The target is an anti-sigma factor antagonist from Eubacteriales, possibly a single domain of the full protein. Its binding site is largely helical, with hydrophobic patches bordered by charged side chains.

Target sequence: MIIKIYRDNKTVYVKPKGAISFLTINEIKKQVYDFINADDTVLVMDLSKVDFIDSSGIGLLISFLKHMKKRGGKVVLEYPKLGVQKLLEMTRIDQLFEVKKKPEPTTGSWQEFL

Starting design, a 93-residue minibinder: DDDDDVDDDDDEDFEPFKQLGIIAEKMLQEIRRLRRERGLSPPDDFEVSYYLNFLLIARYFGDEERFEKAKRKLGELVGEEIVREVLRKILGQ

Computed backbone of the complex, before any changes:
């Protein structure tokens, strides 16, 4: 699995594609930990291109959270797709993270409701 | 190795959940195999995987209510007998 990782102002952005699962978590973990520095304070997991997350993937997110909290930082989950979002909510894992959803329009309603 | 305490903390929750992900994949493969044997259409992999992972996480935390909800939903998706057989074969139920 290929992921995009980059830094902006002590924030590390991680952009996985496809699945965060038992097949991919070891590689994702290695790429993220090889990239982050002691000065980084926020880890942003962009879930917008993640089609599937399993129990292993949830465990990986928890590992990232524990790692960042030890240094006084945080983990933000961005734009999970509906299925991923529901899994996070039903397991209450979303309560451990800051989760950002797609912003609502400010000047009108868009029609893409559930 | 060089950061044993840190690695232990990081991997403590990671390793059990890795095992749950492996188990969920085995259960999905067995469901697909049993349905194919019985001439049934393949299920929606995403939806079945979703409830398999939800079921295993509920079991891990001892949440019987959510476990039974996931089990019922899987029965609706792939057949109650198939679910029962897979749970028995793979989870020792």
């Amino acid at each position: 699995m290929i992921i995009k990782i980059y830094r902006d102002n002590k924030t590390v952005y991680v952009k996985p594609k496809g699945a965060i699962s038992f097949l991919t978590i070891n590689e994702i973990k290695k790429q993220v930990y090889d990239f982050i520095n002691a000065d980084d304070t926020v880890l942003v997991m962009d879930l917008s291109k993640v089609d599937f997350i399993d129990s292993s993937g949830i465990g990986l997110l928890i590992s990232f959270l524990k790692h960042m909290k030890k240094r006084g930082g945080k983990v933000v989950l961005e734009y999970p797709k509906l299925g991923v979002q529901k899994l996070l909510e039903m397991t209450r894992i979303d309560q451990l993270f800051e989760v950002k959803k797609k912003p609502e329009p400010t000047t009108g309603s868009w029609q893409e409701f559930l | 190795d060089d950061d044993d305490d840190v690695d232990d903390d990081d991997d403590e929750d990671f390793e059990p959940f890795k095992q749950l992900g492996i188990i969920a994949e085995k259960m999905l493969q067995e469901i697909r195999r049993l349905r194919r044997e019985r001439g049934l259409s393949p299920p929606d992999d995403f939806e079945v995987s979703y409830y398999l992972n939800f079921l295993l996480i509920a079991r891990y935390f001892g949440d019987e209510e959510r476990f039974e909800k996931a089990k019922r939903k899987l029965g609706e998706l792939v057949g109650e007998e198939i679910v029962r057989e897979v749970l028995r074969k793979i989870l020792g139920q």

Binder helix 1 lies across target F22, I25 and the stretch from S55 to K66. Helix 2 meets target F52, D54, S55 and L87 to T91, while helix 3 reaches target M90 and R92. Every complex here is modelled, and every outcome is a prediction drawn from those models, not a measurement. Swaps always refer to binder residues.

## Step 1

D9M/D10Y/K18D/F54Y removes a salt bridge from binder D9 to target K70 and changes F54, which rests on target L87, M90 and T91. Binder D10 and K18 make backbone hydrogen bonds with target S63 and S56, and K18 also contacts target I25.

The variant ranks worse than the start, which remains the running best. No reliable complex emerges, so the loss cannot be traced to one swap.

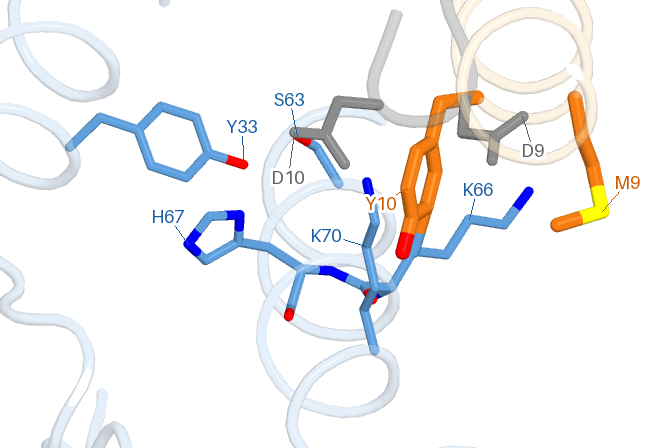
D10Y and D9M near target S63, K66 and K70, with old side chains gray, new ones orange and target residues blue. The close-ups each come from a single predicted structure, whose polar contacts are dashed; the text goes by what most predictions agree on, which may be fewer bonds.

## Step 2

In E47K/Y50V/F61R, only binder Y50 starts with steady contacts, against target G83 and L87.

Predicted binding is stronger, and all three swaps carry forward. Binder R61 hydrogen-bonds to the backbone of target T91, V50 grazes target L87 and M90, and K47 stays clear. Binder N53 now also reaches target L87. The new hydrogen bond or the reduced bulk at 50 may help, but neither is tested alone.

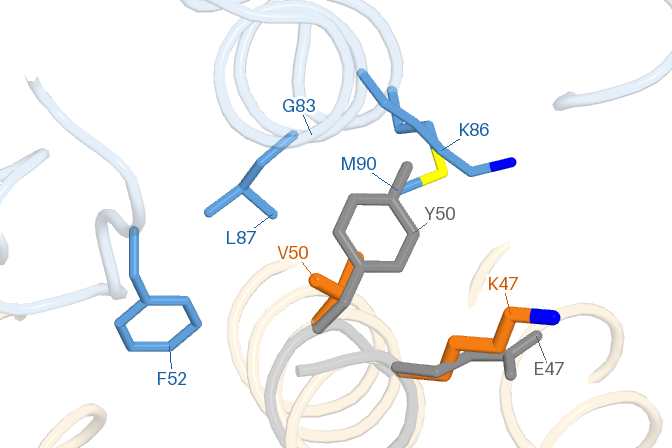
Y50V and E47K with target F52, G83, K86, L87 and M90.

## Step 3

F17Y/L40F/R61L adds a hydroxyl to binder F17, which lies against target S55, I58, G59 and I62. It also replaces R61, bonded to the target T91 backbone, and L40, which has no steady contact.

This ranks far worse, with no dependable placement of the binder. Losing the arginine's hydrogen bond could contribute, though the three effects are entangled.

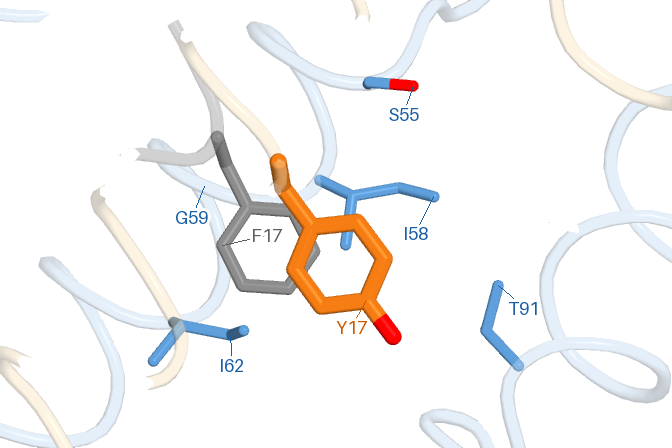
F17Y beside target S55, I58, G59, I62 and T91.

## Step 4

R66L stands alone. Binder R66 hydrogen-bonds to the backbone of target M90 and lies against target R92, despite their shared positive charge.

Predicted binding is far weaker, and the model finds no convincing pose. Leucine removes the charge repulsion but cannot donate a side-chain hydrogen bond, which may matter more in this particular design.

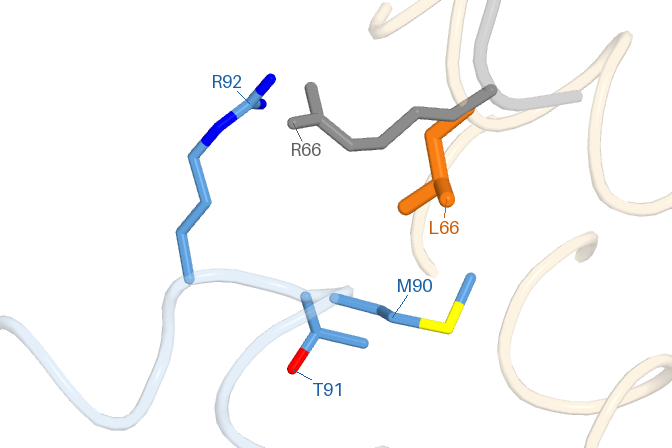
R66L next to target M90, T91 and R92.

## Step 5

F17Y is now tried by itself, at the ring that covers target S55, I58, G59 and I62 while its backbone bonds to that of target S56.

The design ranks far better and becomes the running best. Binder Y17 keeps the same partners, so the contacts do not explain the gain. A flat ring plausibly suits the space over target G59, which has no side chain, but the hydroxyl's role is unclear. The loss in step 3 evidently needed L40F, R61L or both.

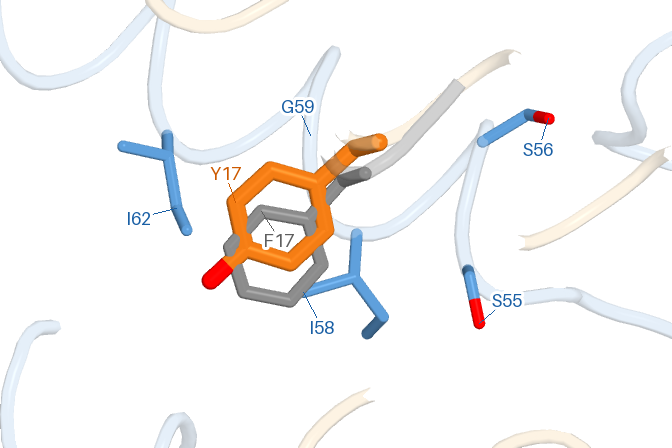
F17Y with target S55, S56, I58, G59 and I62.

## Step 6

D10Y/Y17L/K18N/R61M replaces the new tyrosine and its neighbor K18, which touches target I25 and hydrogen-bonds with N26 and S56. Binder D10 currently contacts target K29, and R61 bonds to the target T91 backbone.

The result ranks far worse and lacks a trustworthy pose. Leucine may cover the area around target G59 poorly, although any of the swaps could be involved.

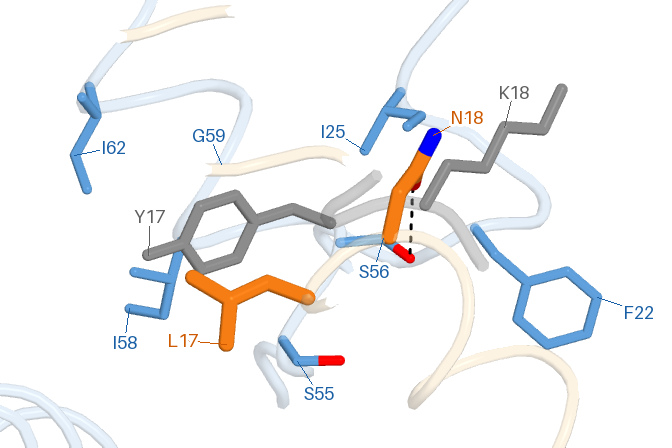
Y17L and K18N near target F22, I25, S56, G59 and I62.

## Step 7

D5E/S49F/F54A/A58T redistributes bulk along helix 2. Binder S49 touches target F52, F54 sits on target M90 and T91, and A58 has no steady partner. Binder D5 only brushes target K70.

Predicted binding is stronger, and the running best takes on all four swaps. Binder F49 lies against target F52 and D54, T58 meets target T91, A54 keeps only light contact, and E5 has nothing steady. Binder V50 gains target G83 and K86, while L20 leaves target S55. Trimming position 54 may let the helix settle as the ring at 49 adds surface, but the credit belongs to the set.

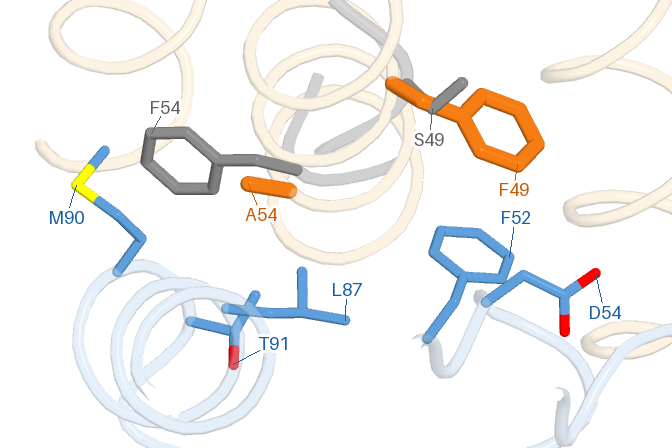
F54A and S49F with target F52, D54, L87, M90 and T91.

## Step 8

E12D/Y17F/K18W/F49Q shortens binder E12, which forms a salt bridge with target K66, and takes the hydroxyl off Y17. It also replaces K18, on target I25, N26 and S56, and F49, on target F52 and D54.

The variant ranks far worse. Binder D12 loses the bridge and Q49 retains only target F52. Binder F17 keeps the tyrosine's contacts, and W18 reaches target F22 but gives up N26. Reversing step 5 probably costs something, and the added tryptophan surface does not rescue the combination.

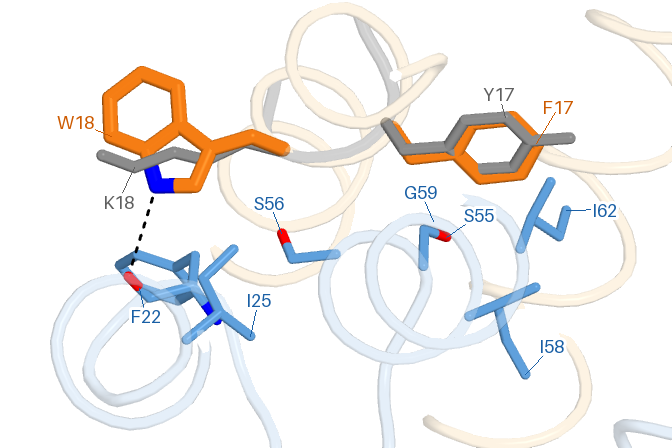
Y17F and K18W beside target F22, I25, S56, G59 and I62.

## Step 9

D9G/I57V/E65Q/A70L trims binder I57, which contacts target S55, I58 and T91, and neutralizes E65, the salt-bridge partner of target R92. Binder D9 skims target K66 and K70, and A70 skims target M90.

Predicted binding comes out far weaker. Binder L70 gains firmer contact with target M90, but V57 no longer reaches target I58, and G9 and Q65 hold nothing steadily. Binder V50 and N53 also shed contacts. A loosened helix 2 and the missing bridge are both plausible causes.

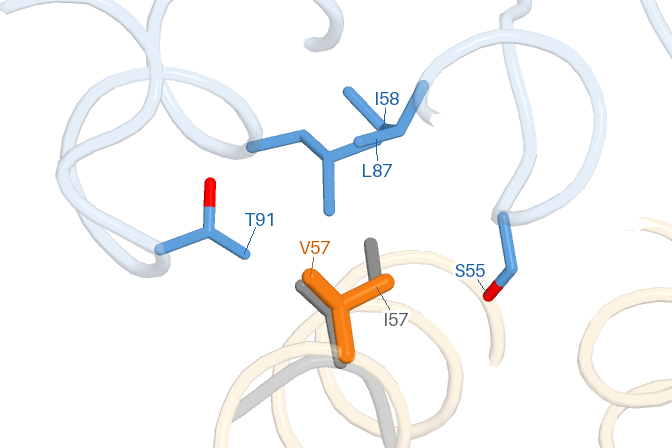
I57V among target S55, I58, L87 and T91.

## Step 10

F14Y/Y17F/E25F/R61L moves a hydroxyl from position 17, over target G59, to 14, whose ring contacts target I25, K29 and L60. Binder E25 rests on target F22, and R61 now lies against target I93.

It ranks worse than the running best. Binder Y14 adds a hydrogen bond to target N26, and F17 and F25 keep their partners. However, L61 only grazes target T91 and I93, and the bridge from binder E12 to target K66 disappears. The result fits a preference for tyrosine at 17 without isolating it.

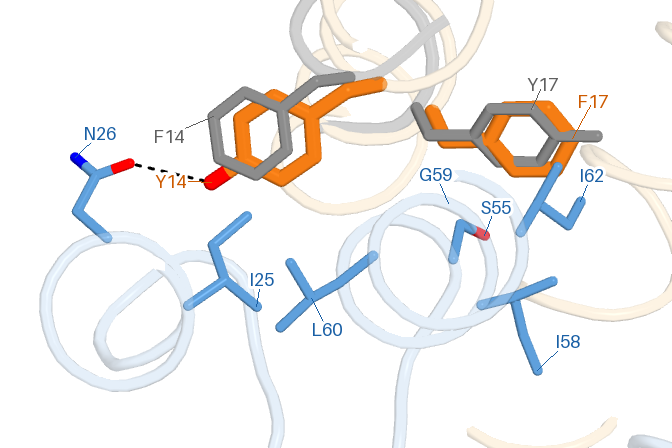
Y17F and F14Y with target I25, N26, G59, L60 and I62.

## Step 11

E65D shortens the binder acid that pairs with target R92.

Predicted binding is essentially unchanged, and the running best keeps E65. Binder D65 makes only slight contact with the arginine. The full salt bridge therefore seems dispensable, at least while a negative charge remains nearby.

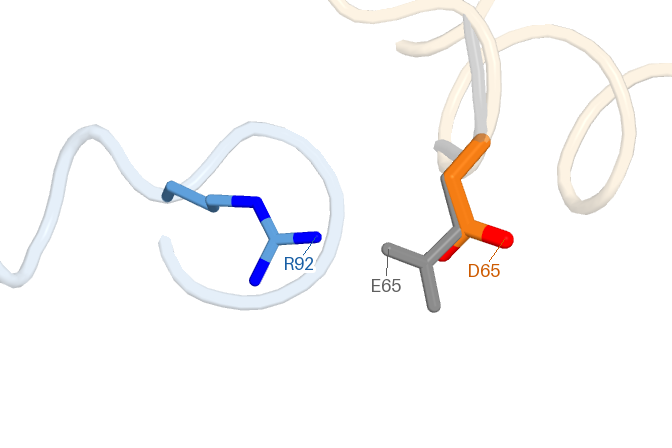
E65D opposite target R92.

## Step 12

D9A/R38A/D44E/R66L revisits binder R66, now bonded to the backbone of target E89 and M90 and lying against R92. Binder D9 lightly touches target K66 and K70, while R38 and D44 have no steady partners.

The variant ranks about the same and is not kept. Binder L66 settles against target T91 and R92, E44 brushes target L114, and A9 and A38 stay clear. Binder A54 gains firmer contact with target M90, while E12, Y17 and V50 lose some contacts. Unlike in step 4, leucine at 66 is tolerated, perhaps because of the swaps adopted since then or those accompanying it here.

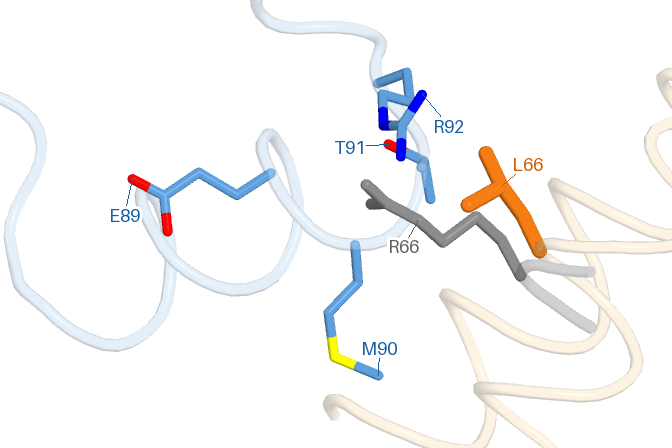
R66L with target E89, M90, T91 and R92.

## Step 13

Y17Q/T58F/K69Q/A70I exchanges the ring over target G59 for a flexible amide. Binder T58 contacts target T91, K69 lies on target M90, and A70 just reaches that methionine.

Predicted binding is far weaker, with no credible complex. Glutamine may be a poor cover for target I58 and I62, and phenylalanine at 58 may crowd target T91, but both explanations are conjecture.

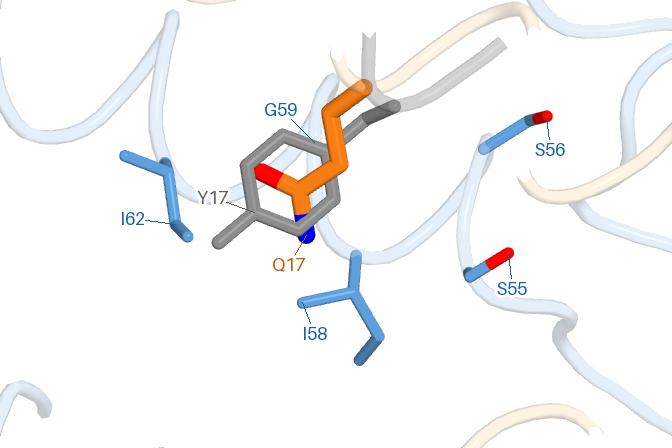
Y17Q near target S55, S56, I58, G59 and I62.

## Step 14

D2L/D10T/K18S/A70V cuts back binder K18, which contacts target I25, N26 and S56. Binder D10 and A70 lightly touch target S63 and M90 respectively, and D2 has no steady contact.

This combination ranks far worse. Binder S18 merely grazes target S56, T10 stays marginal and L2 finds no partner. Binder V70 presses on target M90, while I22 loses target F22 and V50 loses target G83 and K86. Serine may be too small at 18. Alternatively, bulk at 70 may shift helix 2, since V50 lost the same contacts in step 9.

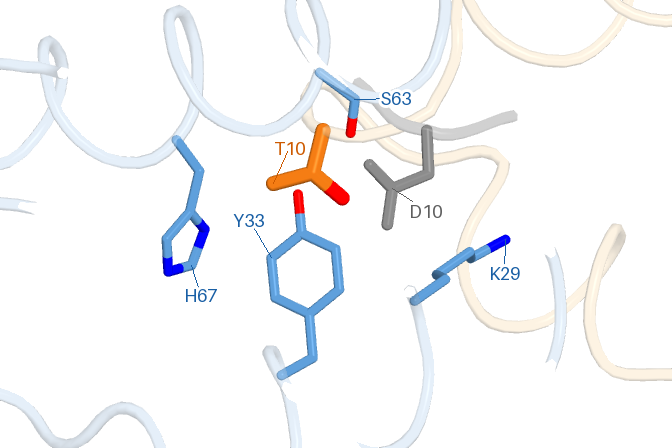
D10T with target K29, Y33, S63 and H67.

## Step 15

Y17K/A54R/E65R puts positive charges at three binder sites: 17 over target G59, 54 in light contact with target L87, M90 and T91, and 65 opposite target R92.

The design ranks far worse, and its pose is uncertain. Charges at 17 and 54 would face largely nonpolar surfaces, and arginine at 65 could repel target R92. Any of these might account for the loss.

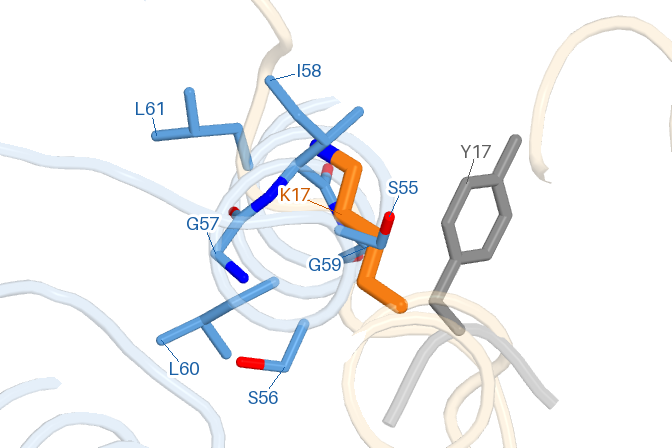
Y17K laid onto the earlier design's pose, by target S55 to L61.

## Step 16

F14K/F46H/V50K/N53K alters binder F14, on target I25, K29 and L60, along with F46, on target G83, and V50, on target G83, K86 and L87. Binder N53 contacts target D54 and L87 and hydrogen-bonds to both the side chain and backbone of target S55.

Predicted binding falls far below that of the running best, and no reliable arrangement is found. Lysines at 14 and 50 would trade hydrophobic contact for like charges near target K29 and K86. Lysine at 53 probably cannot reproduce the asparagine's bonding.

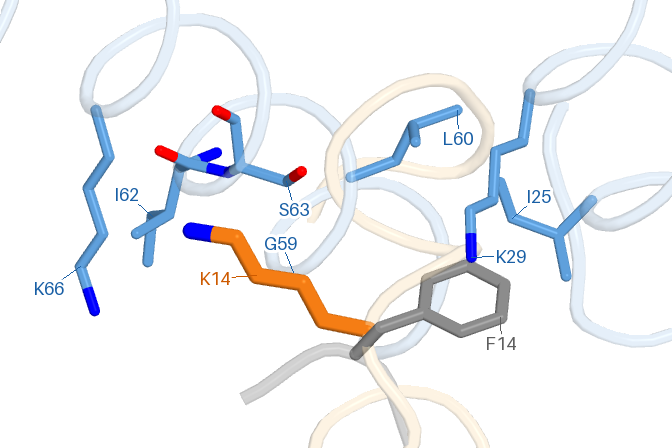
F14K laid onto the earlier design's pose, near target I25, K29, G59 and L60.

## Step 17

D4H/D9Q/K18L replaces binder D4, bonded to the backbone of target A38, and D9, which skims target K66 and K70. Binder K18 again starts on target I25, N26 and S56.

The ranking is about level, so the running best stands. Binder H4 and Q9 have no steady contacts, L18 turns to target F22, and F14 gains target G59. The bridge from binder E12 to target K66 is lost. New hydrophobic contact may offset the polar losses, so lysine at 18 does not appear essential.

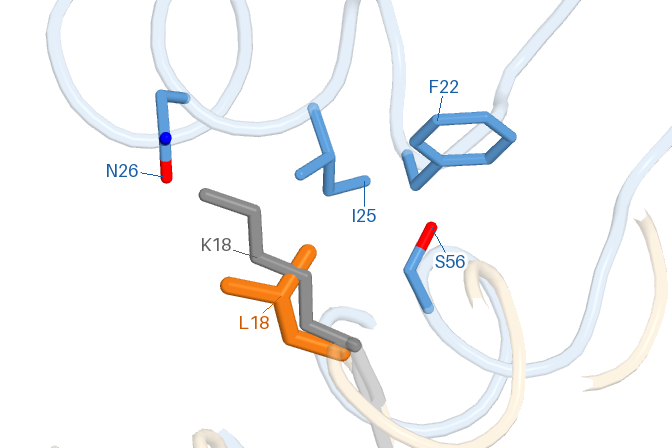
K18L with target F22, I25, N26 and S56.

## What the target wants

The best design overall comes from step 7 and carries D5E/F17Y/E47K/S49F/Y50V/F54A/A58T/F61R. It ranks far better than the start, and its interface is modelled with confidence.

Final sequence: DDDDEVDDDDDEDFEPYKQLGIIAEKMLQEIRRLRRERGLSPPDDFKVFVYLNALLITRYRGDEERFEKAKRKLGELVGEEIVREVLRKILGQ

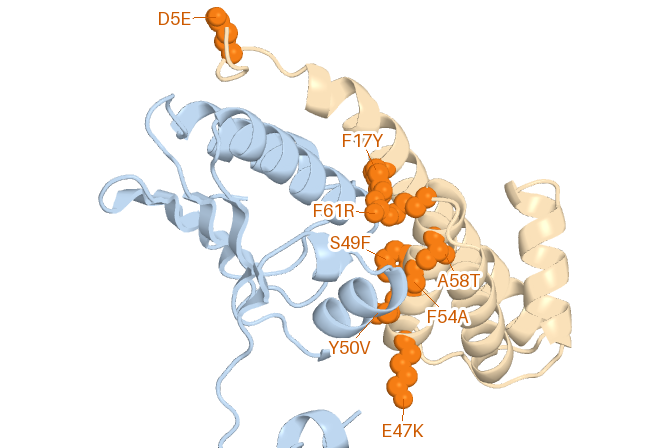
The final complex, with the target pale blue, the binder pale orange and side chains that differ from the start as orange spheres.

The predictions most clearly favor tyrosine at binder 17, over target S55, I58, G59 and I62. It is the only swap to improve the ranking alone, and every variant that replaces it ranks worse, always with other swaps present. Nearby, the favored design has an aromatic ring at 14 against target I25 and L60, and lysine at 18, where leucine also appears tolerable.

On helix 2, the predictions favor a combination: a ring at 49 against target F52, small residues at 50 and 54 near target L87, threonine at 58 against target T91, and arginine at 61 by target I93. Binder N53 supplies hydrogen bonds to target S55, and I57 reaches target I58.

At the edges, binder acids face target K66 and R92, although the individual bridges from E12 and E65 can be lost with little predicted change. Arginine is the safer choice at binder 66, where tolerance of leucine depends on the rest of the design.

On the evidence of combined swaps, the predictions discourage positive charges at binder 14, 17, 50, 53 and 54, very short side chains at 18, and extra bulk at 70.